# A helical minibinder against a Flavobacteriales Arm domain

The starting design was a 93-residue helical minibinder, modelled against an Arm DNA-binding domain-containing protein from Flavobacteriales. All structures here were computed, and every verdict on binding came from assessing those models, with nothing measured.

Target: MLESSFGLTFFLKVPRKKSNLRYIYLRITVDGIPKETSTKRKWDITRWDQKAERAIGTKEDSKIINFFLTAIETKVNQYRNDLLYAEHSITSQKIIDFIMGRLVPKVKVLEEFLNHNNELRALVDVGEYAIGTHECKFR

Starting binder: SYLLLLVAMFFFSNDVEDITEEDIDFFVKLAKKDPKVYKSVLTAMNDYKEYLEEKLEELKDEKNKDEEKIEKTKKDIKIIKKHMKYFKEKMKQ

This is the structural model for those sequences.
């Protein structure tokens, strides 16, 4: 019987050239198969808590990066639950493909949504939408 | 703010080749109203460029070089540099 597992880890990848600024990576492991992707954001190793998998401190940049990481984690967990509910197979590659393609609608779609709805409320909603506007759902 | 999160999520979720001038125009509009957005967009683009440059060095050092990935990465570096230049030029207008 194969052991079923799911892991999600944020970490600072050791750079090829020595630097205190490292890229934040996401690792998704499903049934022992890891897949990694870069968030393309740098962070200072002296301001990182690997046990928490988060930036240290209450400065604005720490709060923003932590909110960003939490948003990714939430979307990953939502997608994983969707796969479980639909009785679809779960692989680390599926989860990586999802987050690389569906976390934020294109800016043009966002601009059209903002023009249709009030600016502030639409910006909050876009942070949680997959790709597309209301109209894109009916293509 | 949610705008700073939007910048971060956009550059995480999009391949460089899929970013358009219209996308950059949107960020120009926001950046003209909020200096924090301006700084965030520049930082995100520069971090992305440096990520691609480091990836290129890694690919060139591999024993069994993947020439297709090398050429794509070179192309992406050119594209992100073009986007950065376009953003800076539009901010001056």
């Amino acid at each position: 019987m194969l052991e079923s597992s799911f892991g999600l880890t944020f970490f600072l990848k050791v750079p090829r050239k020595k630097s205190n600024l490292r890229y934040i990576y996401l690792r998704i492991t499903v049934d022992g198969i890891p897949k990694e992707t870069s968030t393309k954001r740098k962070w200072d190793i002296t301001r990182w808590d690997q046990k928490a998998e988060r930036a240290i401190g209450t400065k604005e940049d720490s709060k923003i990066i932590n909110f960003f990481l939490t948003a990714i984690e939430t979307k990953v967990n939502q997608y994983r639950n969707d796969l479980l509910y639909a009785e679809h197979s779960i692989t680390s590659q599926k989860i990586i493909d999802f987050i690389m393609g569906r976390l934020v609608p294109k800016v043009k779609v966002l601009e059209e949504f903002l023009n249709h709805n009030n600016e502030l409320r639409a910006l909050v909603d876009v942070g949680e939408y997959a790709i597309g506007t209301h109209e894109c759902k009916f293509r | 703010s949610y705008l700073l999160l939007l910048v971060a999520m956009f550059f995480f979720s999009n391949d460089v080749e899929d970013i358009t001038e219209e996308d950059i125009d949107f960020f120009v509009k926001l950046a003209k109203k909020d200096p924090k957005v301006y700084k965030s967009v520049l930082t995100a683009m520069n971090d992305y460029k440096e990520y691609l440059e480091e990836k290129l060095e890694e690919l060139k050092d591999e024993k069994n070089k993947d020439e297709e990935k090398i050429e794509k990465t070179k192309k992406d570096i050119k594209i992100i540099k073009k986007h950065m230049k376009y953003f800076k030029e539009k901010m001056k207008q």

Binder helix 1 laid L5, A8, M9 and F12 against a hydrophobic patch around target F68, with F12 also reaching target I72, I99 and L103. Helix 2 set F26 against target V107, L110 and L114. Helix 3 made a more polar contact, running past target Y23, K40 and K42 to the loop bearing R16. Mutations below are always in the binder.

## The flanks of helices 1 and 3

The first mutant, Y2F/E58D, raised predicted affinity. Without its hydroxyl, the binder's ring at position 2 moved from target V124 to L114 and R121. On helix 3, E58 had simply rested against target R16, whereas the shorter D58 formed a salt bridge with it. Either change could have helped, and both were carried forward in what became the current lead.

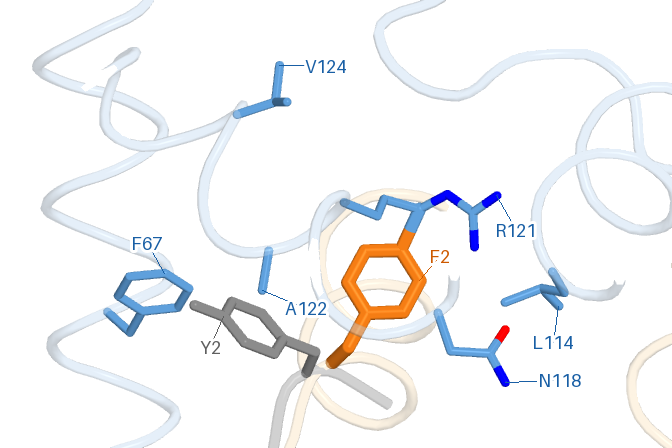
Y2F near target L114, R121 and V124, with the old side chain gray, the new one orange and target residues blue. Throughout, dashed lines are the polar contacts of just the one model drawn; only those that persist from model to model count as bonds in the text.

With D47T/E57H, predicted affinity fell sharply. In the lead, binder D47 had lain against target K42 and made a backbone hydrogen bond to target Y23, while E57 touched target R16. The mutant could not be placed reliably, so I could only infer that removing acids beside this basic surface was costly.

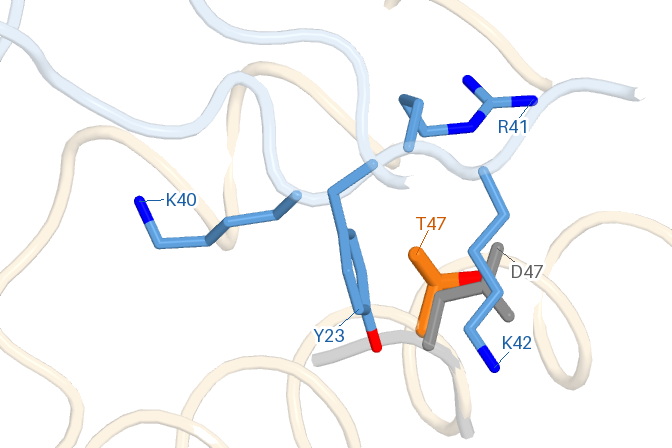
D47T overlaid on the earlier design's pose, with target Y23, K40, R41 and K42.

A8V/K36I left predicted affinity about level and was not kept. Valine retained the alanine's contact with target F68 and also reached R41, while isoleucine gave up the salt bridge from binder K36 to target E60. Either both changes mattered little or they offset each other.

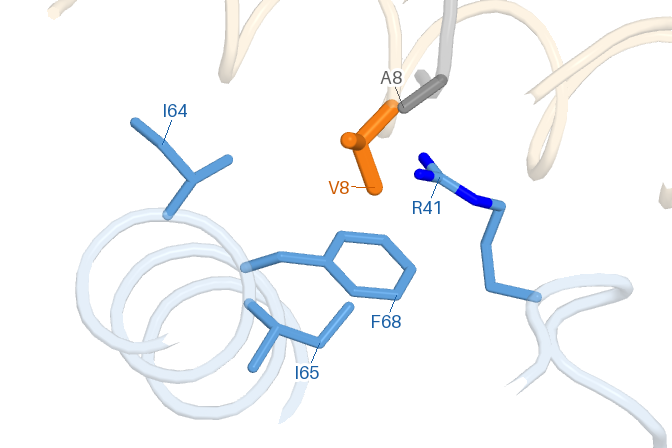
A8V beside target R41, I64, I65 and F68.

## Helix 1 and the hydrophobic patch

Predicted affinity dropped steeply for F11E/E57Q. Binder F11 had only grazed target K40, and the glutamate found a salt bridge to target R41; Q57 stayed against target R16. But the binder shifted, and its L5 and M9 came away from target F68. The new ion pair seemed a poor exchange for that hydrophobic packing.

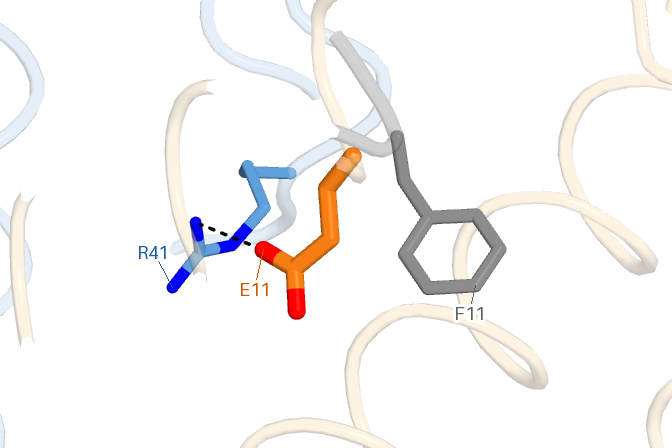
F11E and target R41.

L4F/F11M/F12I/E54V also brought a large fall in predicted affinity, with no dependable docking. Binder L4 had touched target I64, F11 had been peripheral, and E54 had hydrogen-bonded to the backbone of target R16. I suspected F12I most, since the ring had occupied a pocket lined by target T39, F68, I72, I99, M100 and L103, but the mutations could not be separated.

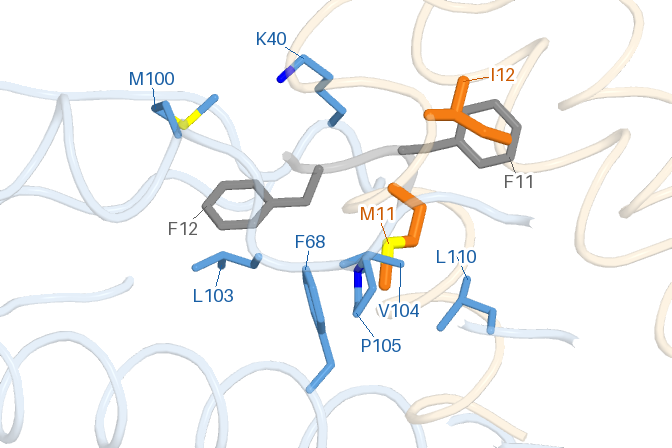
F12I and F11M superimposed on the earlier pose, among target K40, F68, M100 and L103.

L4Y/D61W made no real difference to predicted affinity, and the lead stood. Tyrosine met target I64 as leucine had, and tryptophan lay against target R16 in place of the aspartate's salt bridge. Both sites appeared to have room for a large ring without profiting from it.

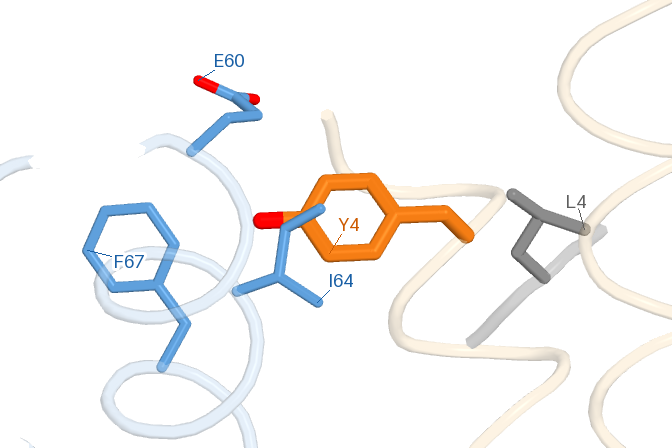
L4Y next to target E60, I64 and F67.

For F2M/F10R/K36E/E54L, predicted affinity fell a long way and the model gave no trustworthy placement. The mutations removed the binder's ring from target L114 and R121, put a charge at position 10 near hydrophobic target V104, turned the partner of target E60 into another acid, and took a polar group away from target R16. Any of these might have contributed.

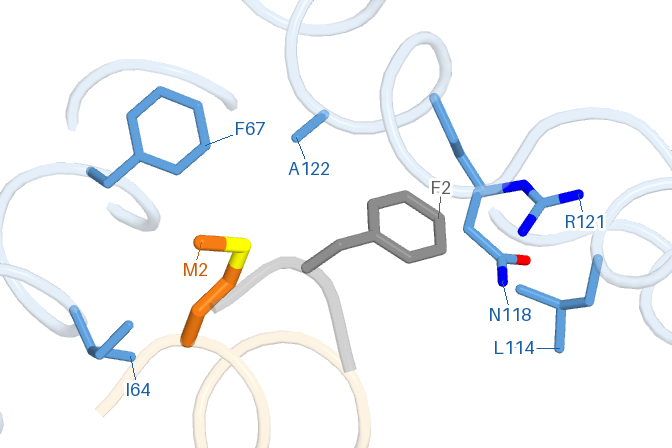
F2M laid onto the earlier pose, near target F67, L114 and R121.

F10I/E22Q lowered predicted affinity. Binder F10 had only brushed target V104, the isoleucine was just as loosely associated with target L110 and Y129, and neither residue at position 22 had a steady partner. Yet the pose moved, and binder F26 lost target V107. Perhaps F10 helped support the binder's own helices; its direct contacts did not explain the fall.

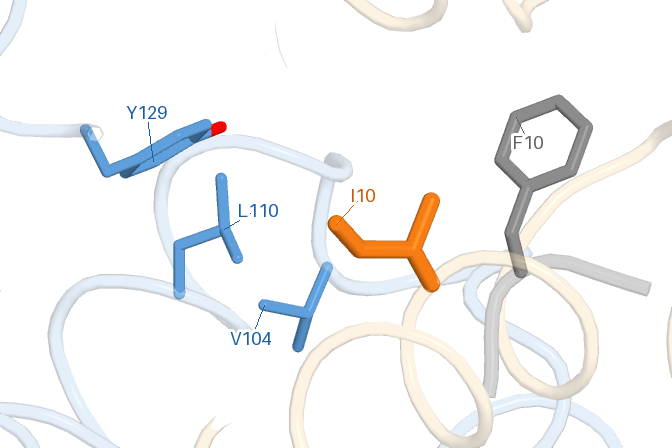
F10I with target V104, L110 and Y129.

## The basic surface and the pocket beside it

K29S/E50M cut predicted affinity heavily. Serine could not maintain the salt bridge from binder K29 to target E111, and methionine only skimmed target Y23 and K42, where E50 had paired with the lysine. Binder E54 and E57 also let go of target R16. The interface had loosened in several places, so no single lost bridge could be blamed.

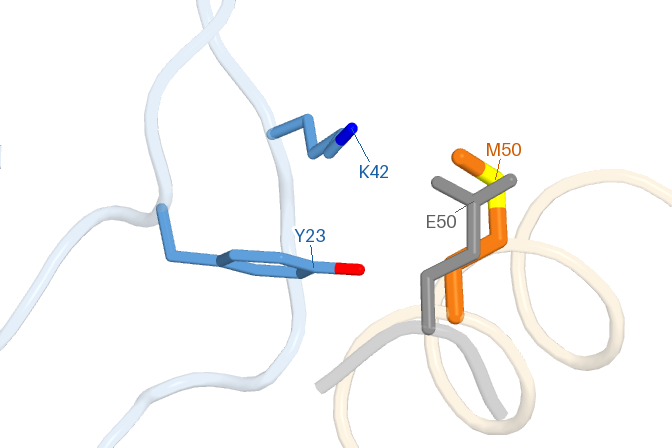
E50M beside target Y23 and K42.

Predicted affinity fell far with F12L/E50Q too, although the contacts changed little. Leucine reached the same pocket residues as the binder's F12, except target M100, and glutamine replaced the salt bridge to target K42 with a hydrogen bond. A leucine may touch the pocket walls without filling the space as a ring does, though this pair did not establish that.

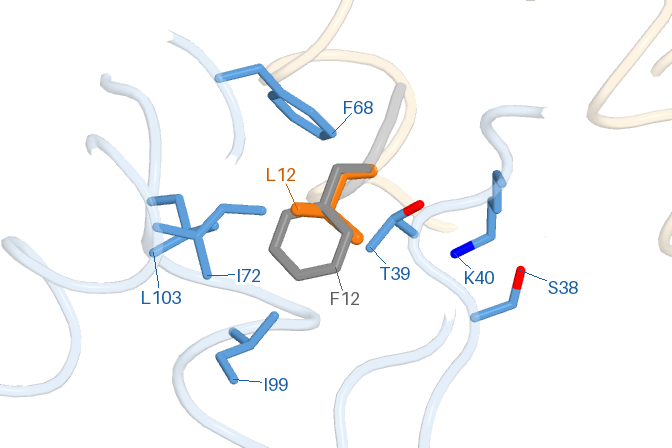
F12L among target T39, F68, I72, I99 and L103.

F12E/D47N produced a severe fall in predicted affinity and no credible bound arrangement. It asked the target's hydrophobic pocket to accept a carboxylate in place of a phenyl ring, and neutralized the binder's aspartate beside target K42. The cost of burying a charge seemed the likelier culprit.

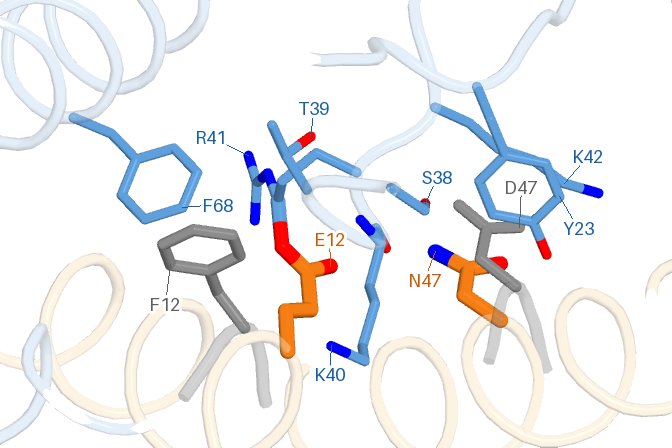
F12E and D47N with target Y23, T39, K40, R41, K42 and F68.

F10L/S13G sent predicted affinity down sharply. Leucine made the same marginal contact with target V104 as phenylalanine had. Binder S13, however, had nestled against target L103 and hydrogen-bonded to its backbone, whereas glycine merely hovered near that loop. Losing the hydroxyl and loosening the end of helix 1 was a plausible cause, although a structural role for F10 remained possible.

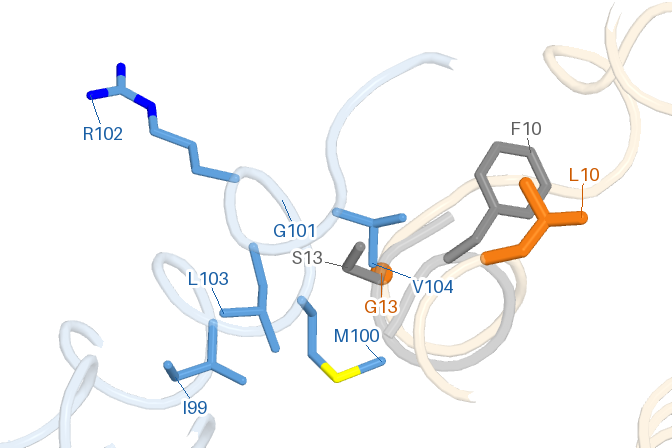
S13G and F10L by the target stretch from I99 to V104.

## Around target R41

With A8Q/E50G, predicted affinity rose, and this mutant became the current lead. Glutamine preserved the binder's contact with target F68 and added a hydrogen bond to R41, which neither alanine nor valine could offer. Binder D47 also gained a salt bridge to that arginine. Glycine abandoned the bridge to target K42 and lay only faintly against Y23, so that bridge was dispensable here, and its loss alone was an unlikely explanation for the E50M and E50Q results. Q8 was the more obvious source of the gain, but was never tested alone.

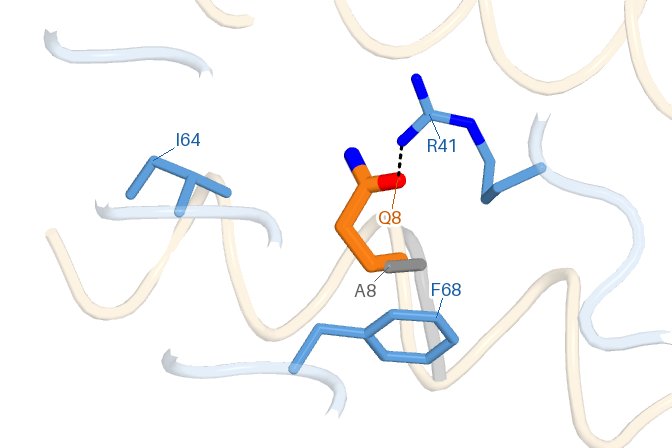
A8Q with target R41, I64 and F68.

L3G/L4I/A44N/K60E raised predicted affinity over that lead, and all four mutations were retained. Binder positions 3 and 60 had no steady target contact before or after, and I4 kept the contact with target I64. Asparagine 44 reached target R41, which alanine had not. Elsewhere, binder L5 gained target A71 and F12 gained T37 and S38, suggesting a better-seated helix 1, though I could not assign that to one mutation.

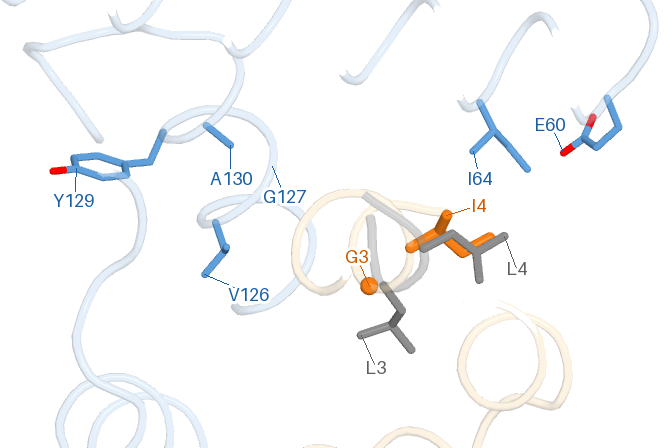
L4I and L3G, with target residues including E60, I64, V126 and Y129.

## The aromatic contacts along the binding face

Against the new lead, F12V/D23I/F26Y/D47Y lowered predicted affinity greatly. Valine touched only target T39 and F68, leaving I72, I99 and L103 behind. On helix 2, I23 kept target V107 and added F113, but Y26 exchanged target V107, L110 and E111 for F113 and a hydrogen bond to N117. Y47 lost the aspartate's salt bridge to target R41, and binder Q8 and N44 lost their respective hydrogen bond and packing with that arginine. The underfilled pocket and disrupted polar cluster probably both mattered.

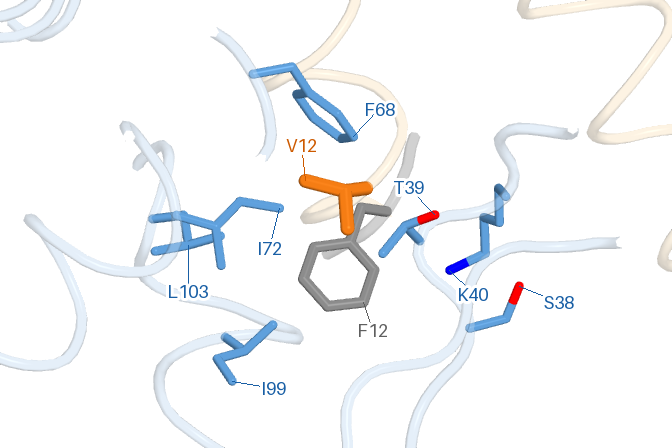
F12V with target T39, F68, I72, I99 and L103.

M9W/Y51I caused a large fall in predicted affinity as well. Tryptophan kept the methionine's partners, target F68, A71, I72 and L103, and added V104. Isoleucine stayed with target Y23 but lost the tyrosine's reach to S38 and K40. Binder L5 and F12 also surrendered their recently gained contacts, so the bulkier W9 may have unseated helix 1 while I51 thinned the packing of helix 3.

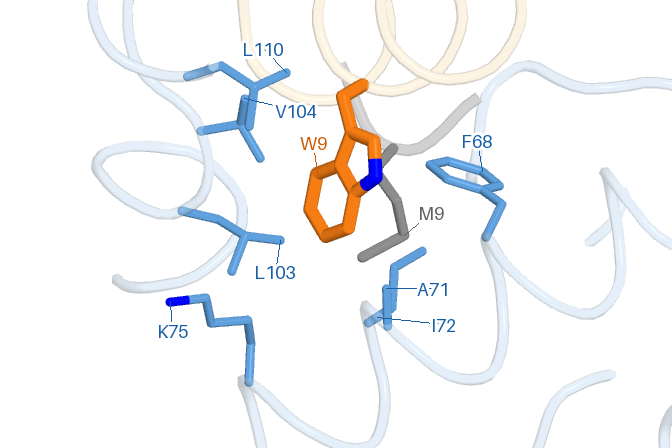
M9W among target F68, A71, I72, L103 and V104.

## What this target wants

The best design carried Y2F/L3G/L4I/A8Q/A44N/E50G/E58D/K60E. Its predicted affinity was far above that of the start, and its interface was modelled with confidence.

Final binder: SFGILLVQMFFFSNDVEDITEEDIDFFVKLAKKDPKVYKSVLTNMNDYKGYLEEKLEDLEDEKNKDEEKIEKTKKDIKIIKKHMKYFKEKMKQ

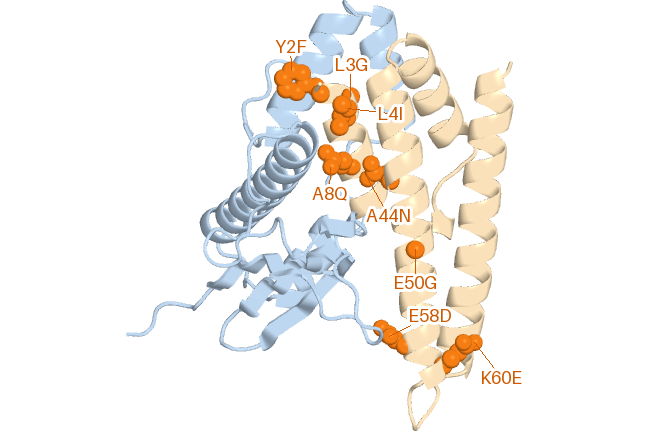
The final complex, with the target pale blue, the binder pale orange and side chains that differ from the start as orange spheres.

The predictions favored a hydrophobic helix 1 face, with binder L5 and M9 over target F68 and F12 in the pocket formed with I72, I99 and L103. Every mutant that replaced F12 fared far worse, though each carried other mutations. Beside it, the best model had the small, polar binder S13 bonding to the target's loop backbone. Aromatic rings at binder positions 2, 26 and 51 extended the packing, while position 4 accepted several hydrophobic shapes.

On the target's basic surface, the models favored polar or acidic partners: binder Q8, N44 and D47 around target R41, D58 and D61 at target R16, and E57 at target K17. Binder K29 supplied the opposite charge for target E111. Not every salt bridge was needed, since those from binder positions 36, 50 and 61 could each be lost in some mutant without a fall in predicted affinity.

With the caution that all mutations came in groups, the predictions argued against shrinking or charging F12, removing the acid at position 47, replacing F10 despite its sparse contacts, or combining a bulkier position 9 with a smaller position 51. They favored adding polar contacts at the rim while leaving helix 1 seated on the hydrophobic patch.